Designing a minibinder against a LysR substrate-binding domain

How does a small protein hold a surface that offers both backbone hydrogen bonds and greasy patches? The first call for a precisely aligned strand, the second for side chains of the right size and shape. That is the problem posed by this LysR family substrate-binding domain-containing protein from Gilliamella.

Target sequence: MWLEQFSNCSPNCEIRLNHLPSSIQIDMLLEGSLQIGFVRLPVDSNLTTQSICQEMLALAIPENCHKDLSNILQKILNYYPLYQLDSNTYPCLTEQTELFLQNNQLSDHKIFVQGDMTTLLALVARGNAVAFIPQSMRQFLPVKVKLLTPEQNNIQWEIVMAWNSKINNDYRDNFIKIVNAHN

Starting binder, 64 residues: SEDMSDEERRRRAELFWALYEEFMAMMEANANDDDDDDDDDGRPKLRISVESMEVLFGLLFALL

The predicted pose of the binder on its target:
């Protein structure tokens, strides 16, 4: 995929992938110590950005969720324990989930924490949890998990690739071309 | 032919989760090498960062 294609084109270049807050990424991009950042909008206007995707919340529910509960969010949250991921690792997802619950007067539900997405989805598949996750994961769900997209509050965020086009870097430009070939 | 559609879906999901595990491992390895204010050792580096795991999922979706 992208990493393999980049390694074939640029075998001498080492890829270093880090997890950094957006404010630190923006400063490092402007000074040149970071070549590419994946962040949510907004970003500094001196940086060049390209949209990667728009995300929204969806509720992961068991495939065998009772038809009487389907499409009725309050009944689903009363029947299944609500889980979410760790807020340090998934700050946008947890923030938007809590905002959604507050806006729909559902914030009295107890929320359990699971730190790993794969384990969380396994709990849902077994009928032991429901959880809010990015809607884009619809294509990659395990068997026995389906998504319910809430129609009342459509909270969205946009993920961009950001770089400093005022700094010349052929390796960065090669990576960007690879990203663009599959968008 | 119908089984190819289900097999393709399973294969794409396996690729997605394999990439997820690879990126998680790479970020953990690079977090342990967190002092990078030293000189460039002559080997070119492409430093890429993600803000959060939901940003990583968006990147992985765009890969596939």
């Amino acid at each position: 995929m992208w990493l393999e294609q980049f390694s074939n084109c640029s075998p001498n270049c080492e890829i270093r992938l880090n997890h950094l807050p957006s404010s630190i990424q923006i400063d490092m991009l402007l000074e040149g110590s970071l070549q590419i950042g994946f962040v949510r909008l907004p970003v500094d206007s001196n940086l060049t950005t390209q949209s990667i995707c728009q995300e929204m919340l969806a509720l992961a529910i068991p495939e065998n969720c009772h038809k009487d509960l389907s499409n009725i969010l309050q009944k689903i949250l009363n029947y299944y324990p609500l889980y979410q991921l760790d807020s340090n690792t998934y700050p946008c997802l947890t923030e938007q989930t809590e905002l959604f619950l507050q806006n729909n007067q559902l914030s009295d539900h107890k929320i359990f924490v699971q730190g790993d997405m794969t384990t969380l989805l396994a709990l849902v598949a077994r009928g032991n949890a429901v959880a809010f996750i990015p809607q884009s994961m619809r294509q990659f769900l395990p068997v026995k998990v389906k998504l319910l997209t809430p129609e009342q509050n459509n909270i969205q965020w946009e993920i961009v690739m950001a770089w400093n086009s005022k700094i010349n870097n052929d390796y960065r430009d090669n990576f960007i071309k690879i990203v663009n070939a599959h968008n | 032919s119908e089984d190819m559609s289900d097999e393709e879906r399973r294969r794409r999901a396996e690729l997605f989760w394999a990439l997820y595990e690879e990126f998680m491992a790479m970020m953990e390895a690079n977090a342990n090498d967190d002092d990078d204010d030293d000189d460039d050792d002559g080997r070119p580096k492409l430093r890429i960062s993600v803000e959060s795991m939901e940003v990583l999922f968006g990147l992985l979706f765009a890969l596939l």

In the starting model, the binder slots a strand between two target strands and rests a helix on either flank. Each mutant is compared with the parent, the best design so far. All structures and outcomes here are computed, with the effect of each replacement inferred from a predicted complex and not measured.

1. What happens with Leu46 to Met and Glu54 to Tyr? Binder Leu46 sits on the strand against target Phe6 and Phe175, while Glu54, in the second helix, hydrogen-bonds to the backbone of target Cys92 and Leu93. The mutant is a far poorer predicted binder and is dropped. It yields no reliable pose, so either disturbed packing or lost hydrogen bonds could be responsible.

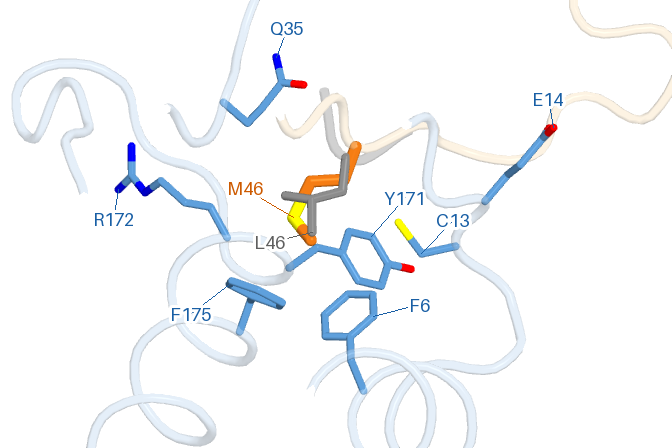
Leu46 to Met near target Phe6, Tyr171 and Phe175, with the old side chain gray, the new one orange and target residues blue. In every panel, a dashed line is a polar contact in that particular model; the discussion ignores those that don't recur across predictions.

2. How do Tyr20 to Ile and Glu51 to Leu fare? Tyr20, in the first helix, only grazes the target, while Glu51, just past the strand, forms a salt bridge with target Arg40. The pair is predicted to bind worse, and the parent stays. The model cannot place this binder with confidence. Leucine may suit that polar spot poorly, but the replacements are not separated.

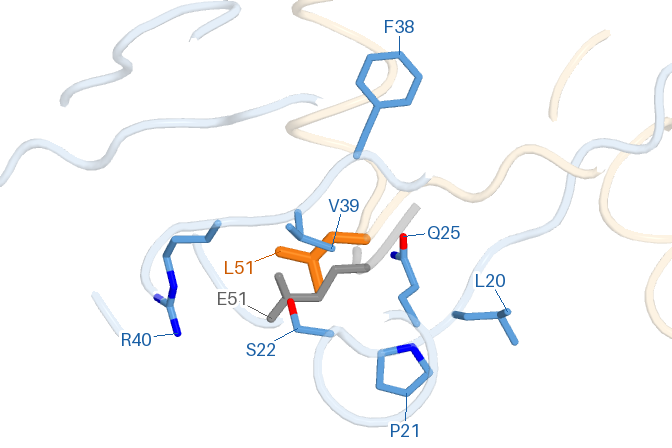
Glu51 to Leu beside target Ser22, Val39 and Arg40.

3. What about Arg43 to Val with Leu63 to Tyr? The loop arginine pairs with target Glu14, and the helical leucine lies against target Trp2. Both together are predicted to be tolerated, though neither is kept. Val43 gives up the salt bridge, while Tyr63 retains target Trp2 and adds Met1. The charge pair may be dispensable, or the changes may offset.

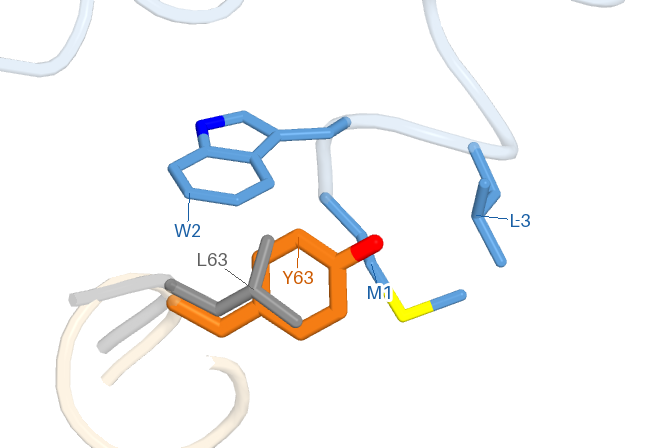
Leu63 to Tyr beside target Met1, Trp2 and Leu3.

4. Does the isomer swap Ile48 to Leu matter? This mid-strand residue contacts target Leu17, Ile36, Phe38 and Phe175. The mutant is predicted to bind more tightly and becomes the parent. Leu48 keeps the backbone pairing but trades target Leu17 and Phe38 for Ile15. Branching one carbon farther from the backbone probably fits this hydrophobic pocket better.

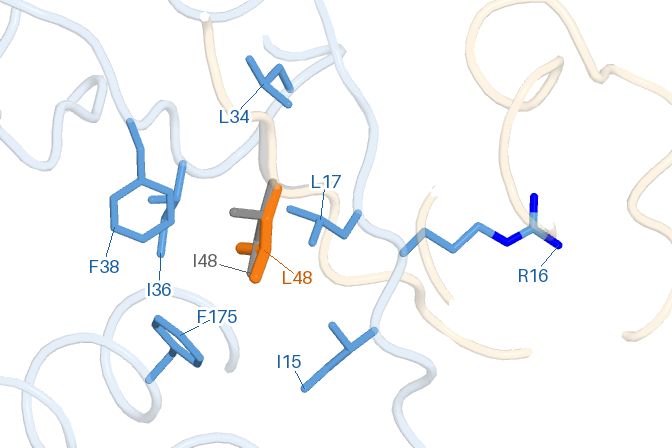
Ile48 to Leu among target Ile15, Ile36, Phe38 and Phe175.

5. What comes of Arg12 to Met and Met27 to Ile, both in the first helix? In this parent, Arg12 hydrogen-bonds to target Gln139 and leans on Phe140, while Met27 touches target Leu17 and Asn18. The result is a better predicted binder, and both are carried forward. Met12 stays on target Phe140 and Ile27 on Leu17. Nonpolar side chains plausibly suit both neighbours, but neither replacement can claim the gain alone.

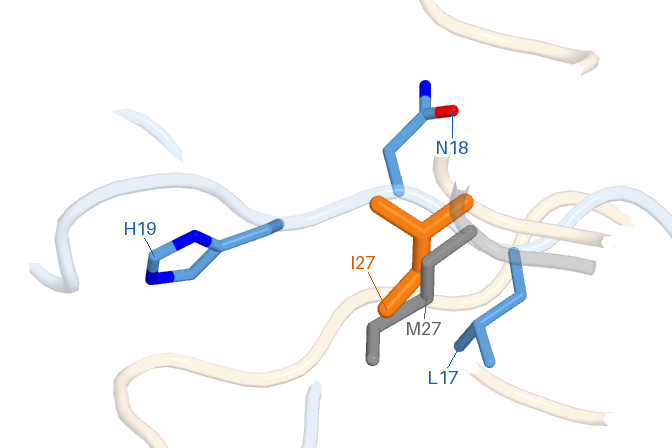
Met27 to Ile near target Leu17, Asn18 and His19.

6. How does the binder respond to Met4 to Lys? This loop methionine rests against target Gln139. Predicted binding is essentially unchanged, and the parent stands. Lys4 finds no lasting partner, suggesting that the old contact contributes little.

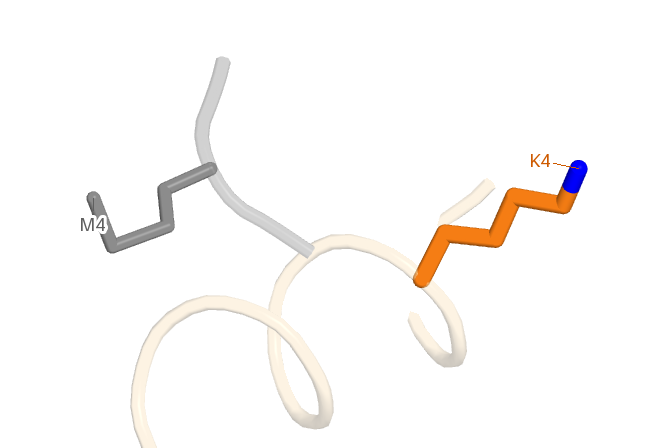
Met4 to Lys, with the old binder overlaid on the new pose and no target residue near enough to draw.

7. What follows from Glu51 to Ser and Val55 to Ala? Glu51 now touches target Ser22 and Val39 and hydrogen-bonds to the Arg40 backbone, while Val55, in the second helix, meets target Phe38, Val39 and Ile159. The pair is predicted to be advantageous and forms the new parent. Ser51 hydrogen-bonds to the backbone of target Phe38, and Ala55 still reaches Phe38 and Ile159. Smaller side chains may seat this turn more comfortably, though their separate effects are unknown.

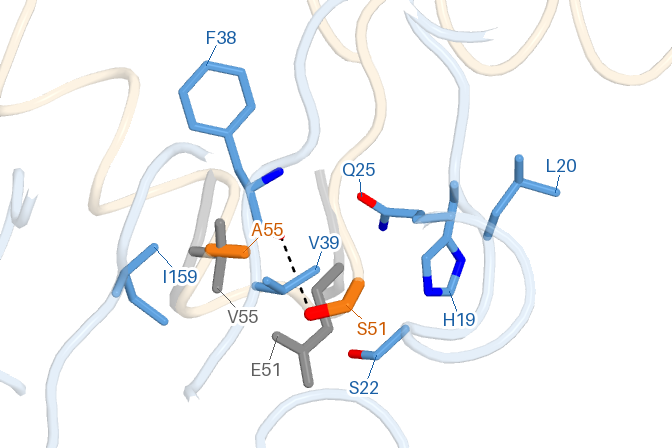
Glu51 to Ser and Val55 to Ala around target Phe38, Val39 and Ile159.

8. What does Glu2 to Tyr do? This glutamate, near the binder's N-terminus, only brushes target Arg138. The mutant is predicted to bind about as well and is set aside. The tyrosine makes no persistent contact, so this end probably lies outside the working interface.

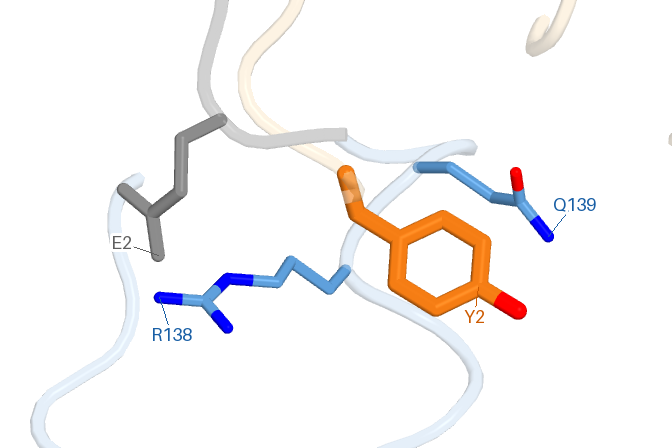
Glu2 to Tyr near target Arg138 and Gln139.

9. Does Arg47 to Gln make a difference? This strand arginine lies on target Leu34, close to the like charge of target Arg16. The change is predicted to be neutral and is not adopted. Gln47 preserves the backbone bonds and packs against both residues. Any repulsion was perhaps mild, or its relief is offset by small contact losses elsewhere.

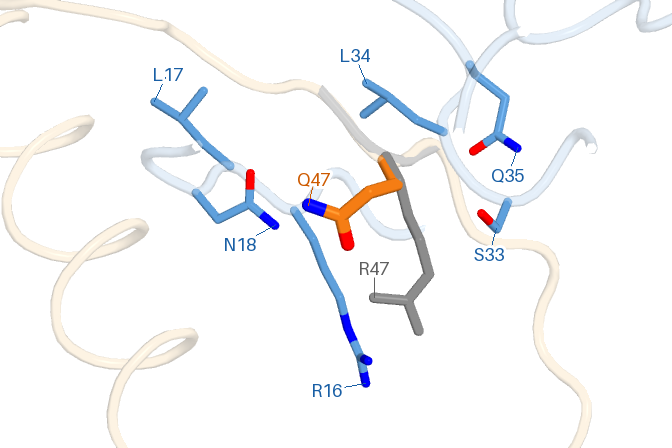
Arg47 to Gln near target Arg16, Leu34 and Gln35.

10. How do Pro44 to Val and Ser49 to Ala turn out? The proline, just before the strand, touches target Cys13 and Tyr171, and the serine hydrogen-bonds to target Asn18, Leu20 and Gln25. Both together are predicted to be tolerated, leaving the parent in place. Val44 gains a backbone bond to target Asn12, while Ala49 loses the hydroxyl's bonds but keeps its strand pairing.

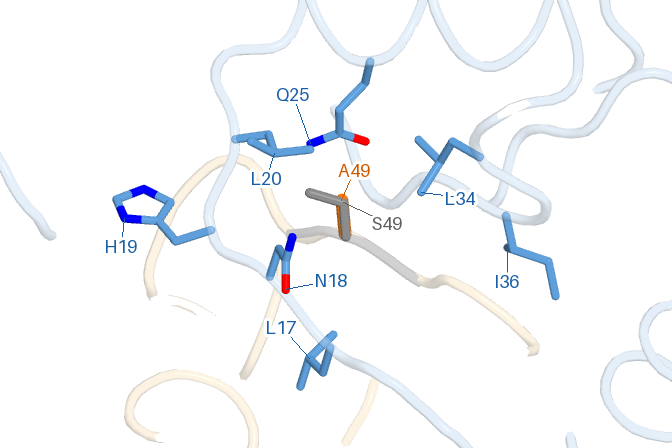
Ser49 to Ala, from the double mutant, near target Asn18, Leu20 and Gln25.

11. And Ser49 to Ala alone? This removes only the hydroxyl facing target Asn18 and Gln25. Predicted binding again holds level, and the serine stays. Ala49 nestles against target Leu20, Gln25 and Leu34. The hydroxyl's bonds may only just repay the cost of shedding water.

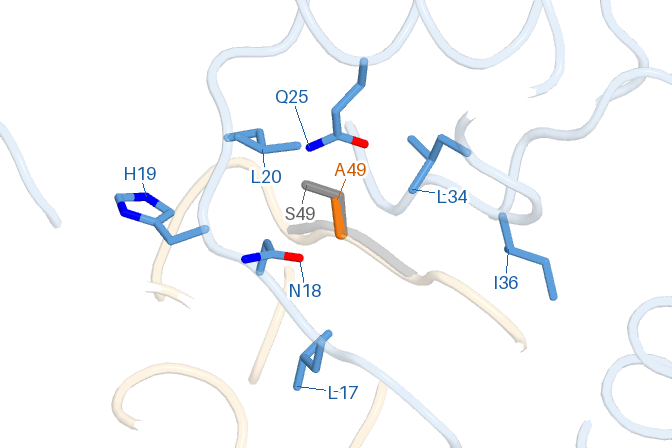
Ser49 to Ala alone, among target Leu20, Gln25 and Leu34.

12. What is the effect of Asp6 to Leu with Val50 to Asn? Asp6, in the first helix, touches target Val143, and Val50 ends the strand against target His19 and Phe38. The mutant is predicted to bind far more weakly and is discarded. No dependable pose emerges. A polar amide against the phenylalanine ring is a plausible cause, although Leu6 cannot be cleared.

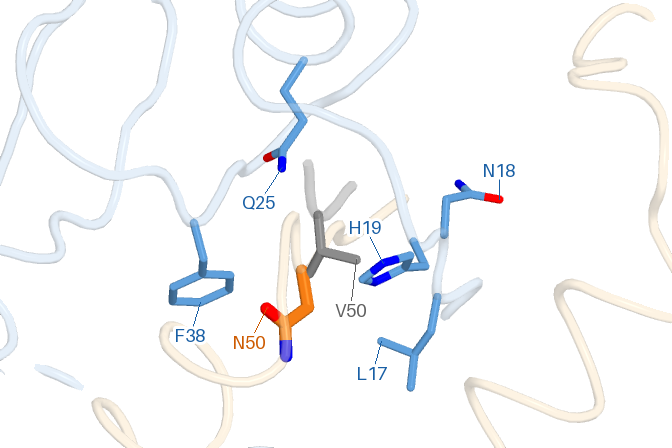
Val50 to Asn near target His19 and Phe38.

13. What about Asp6 to Tyr with Ser52 to Leu? Asp6 again starts on target Val143, while Ser52, in the turn after the strand, touches target Pro91. This pair is predicted to be severely damaging and is rejected. Tyr6 keeps its partner, but Leu52 meets target His19 and Tyr90, and the binder shifts, losing first-helix contacts with target Trp2. Crowding at the turn may be to blame, though position 6 has changed in both of these mutants.

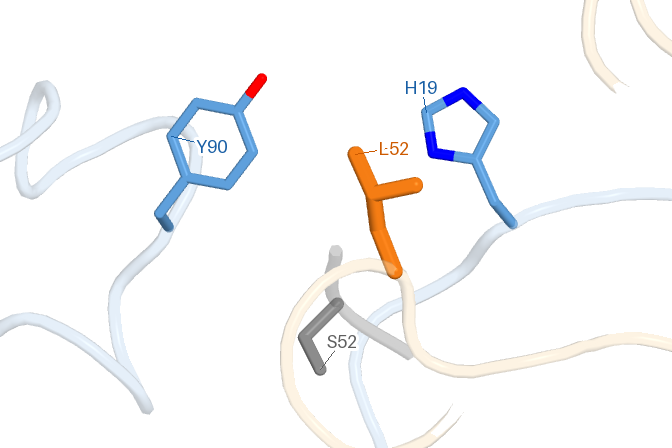
Ser52 to Leu near target His19 and Tyr90, with the old binder overlaid on the new pose.

14. How does Leu64 to Val compare? The binder's terminal residue lies against target Phe140. The mutant is neither a better nor a poorer predicted binder, so leucine remains. Valine reaches the same ring, which seems to accept either size.

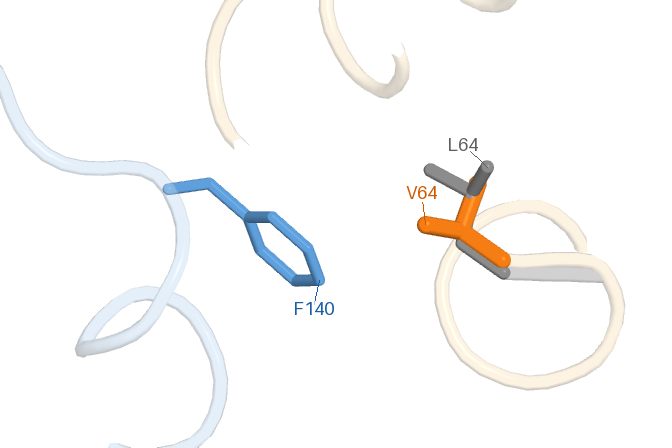
Leu64 to Val beside target Phe140.

15. What results from Met12 to Lys and Phe57 to Asp? Met12 rests on target Phe140, and Phe57, in the second helix, on target Met117 and Met137. The pair is predicted to be tolerated but is not retained. Lys12 still lies along the ring and hydrogen-bonds to target Gln139, while Asp57 leaves the methionines to bond with target Tyr90.

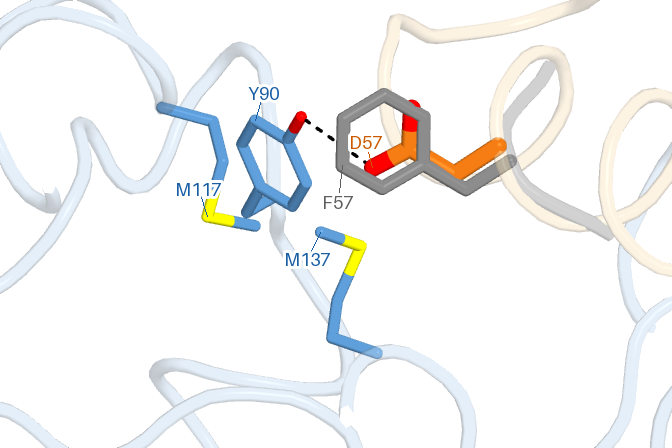
Phe57 to Asp, from the double mutant, near target Tyr90, Met117 and Met137.

16. What happens when Ser49 to Ala accompanies Gly58 to Ala? The serine bonds to target Asn18 and Gln25, and the helical glycine scarcely reaches target Ile52 and Cys53. Predicted binding is much the same, and the parent is unchanged. Ala49 behaves as before, and Ala58 contacts target Ile52, Cys53 and Ile159. There seems to be room for a methyl group, but little reward.

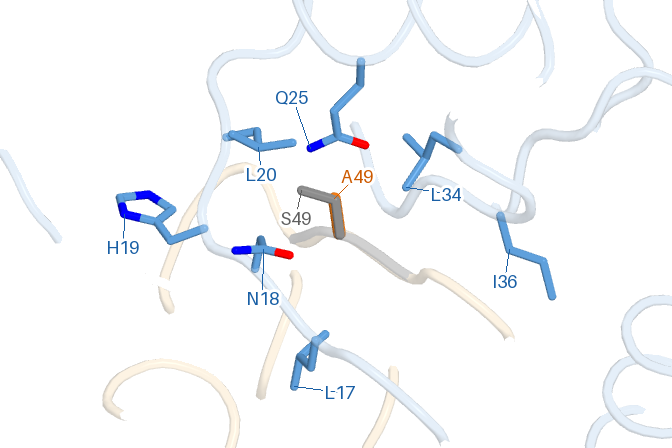
Ser49 to Ala, from the mutant with Ala58, near target Leu20, Gln25 and Leu34.

17. What does Phe57 to Asp do by itself? It removes the ring that covers target Met117 and Met137. The mutant is predicted to bind comparably and is not taken forward. Asp57 again hydrogen-bonds to target Tyr90, which may compensate for the lost hydrophobic packing.

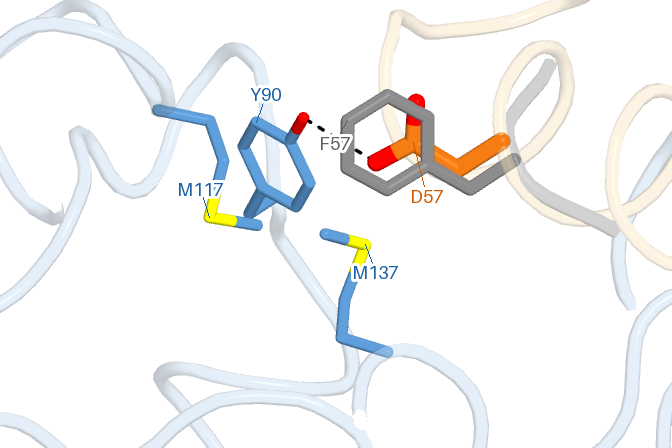
Phe57 to Asp alone, near target Tyr90, Met117 and Met137.

18. How do Leu46 to Val and Ser49 to Asp fare? Leu46 reaches target Phe6, Tyr171 and Phe175, and Ser49 bonds to target Asn18 and Gln25. The mutant is predicted to bind far worse and is dropped. The backbone pairing survives, but Val46 no longer reaches either phenylalanine, and Asp49 puts a charge beside target Leu20 and Leu34. Underfilling the pocket, burying a carboxylate or both could explain the loss.

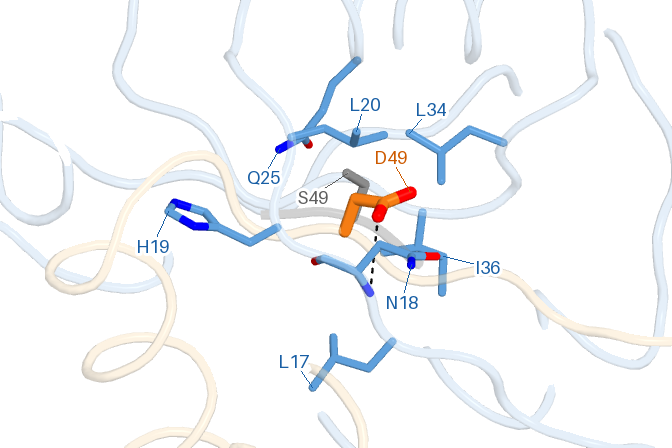
Ser49 to Asp among target Asn18, Leu20, Gln25 and Leu34.

The best design overall is mutant 7, which carries Met12, Ile27, Leu48, Ser51 and Ala55. It is a far better predicted binder than the start, with a confidently modelled interface.

Final binder: SEDMSDEERRRMAELFWALYEEFMAMIEANANDDDDDDDDDGRPKLRLSVSSMEALFGLLFALL

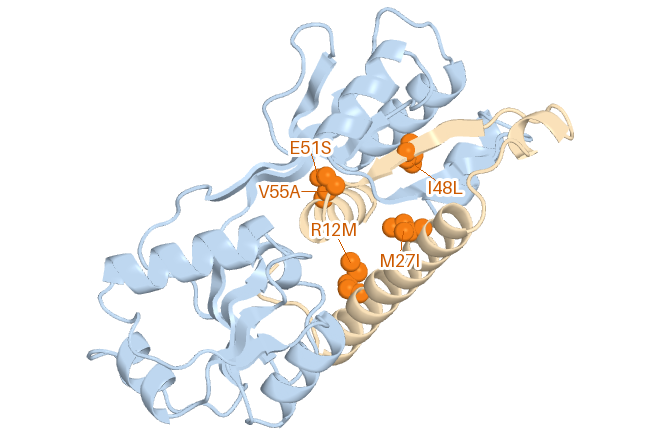
The final complex, with the target pale blue, the binder pale orange and side chains that differ from the start as orange spheres.

What does this target want? The predictions favor a binder strand paired with target residues 14 to 20 on one edge and 35 to 38 on the other, with hydrophobic side chains at binder positions 46, 48 and 50. Leucine at 48 has the clearest support. Leu46 and Val50 are best kept, although their replacements come only in pairs. Position 49 accepts serine or alanine.

Beyond the strand, the predictions favor small residues at binder positions 51, 52 and 55, and a Glu54 that can reach the target backbone. The helices cover target Trp2, Leu17 and Phe140 with mostly nonpolar side chains, including the Met12 and Ile27 pair. Binder positions 2, 4, 47, 57 and 64 show some latitude.

The changes to avoid, on the evidence of double mutants, are methionine or valine at 46, aspartate at 49, asparagine at 50, leucine at 51 or 52, and tyrosine at 54. Their partners, Ile20 and a bulky residue at 6, also remain suspect.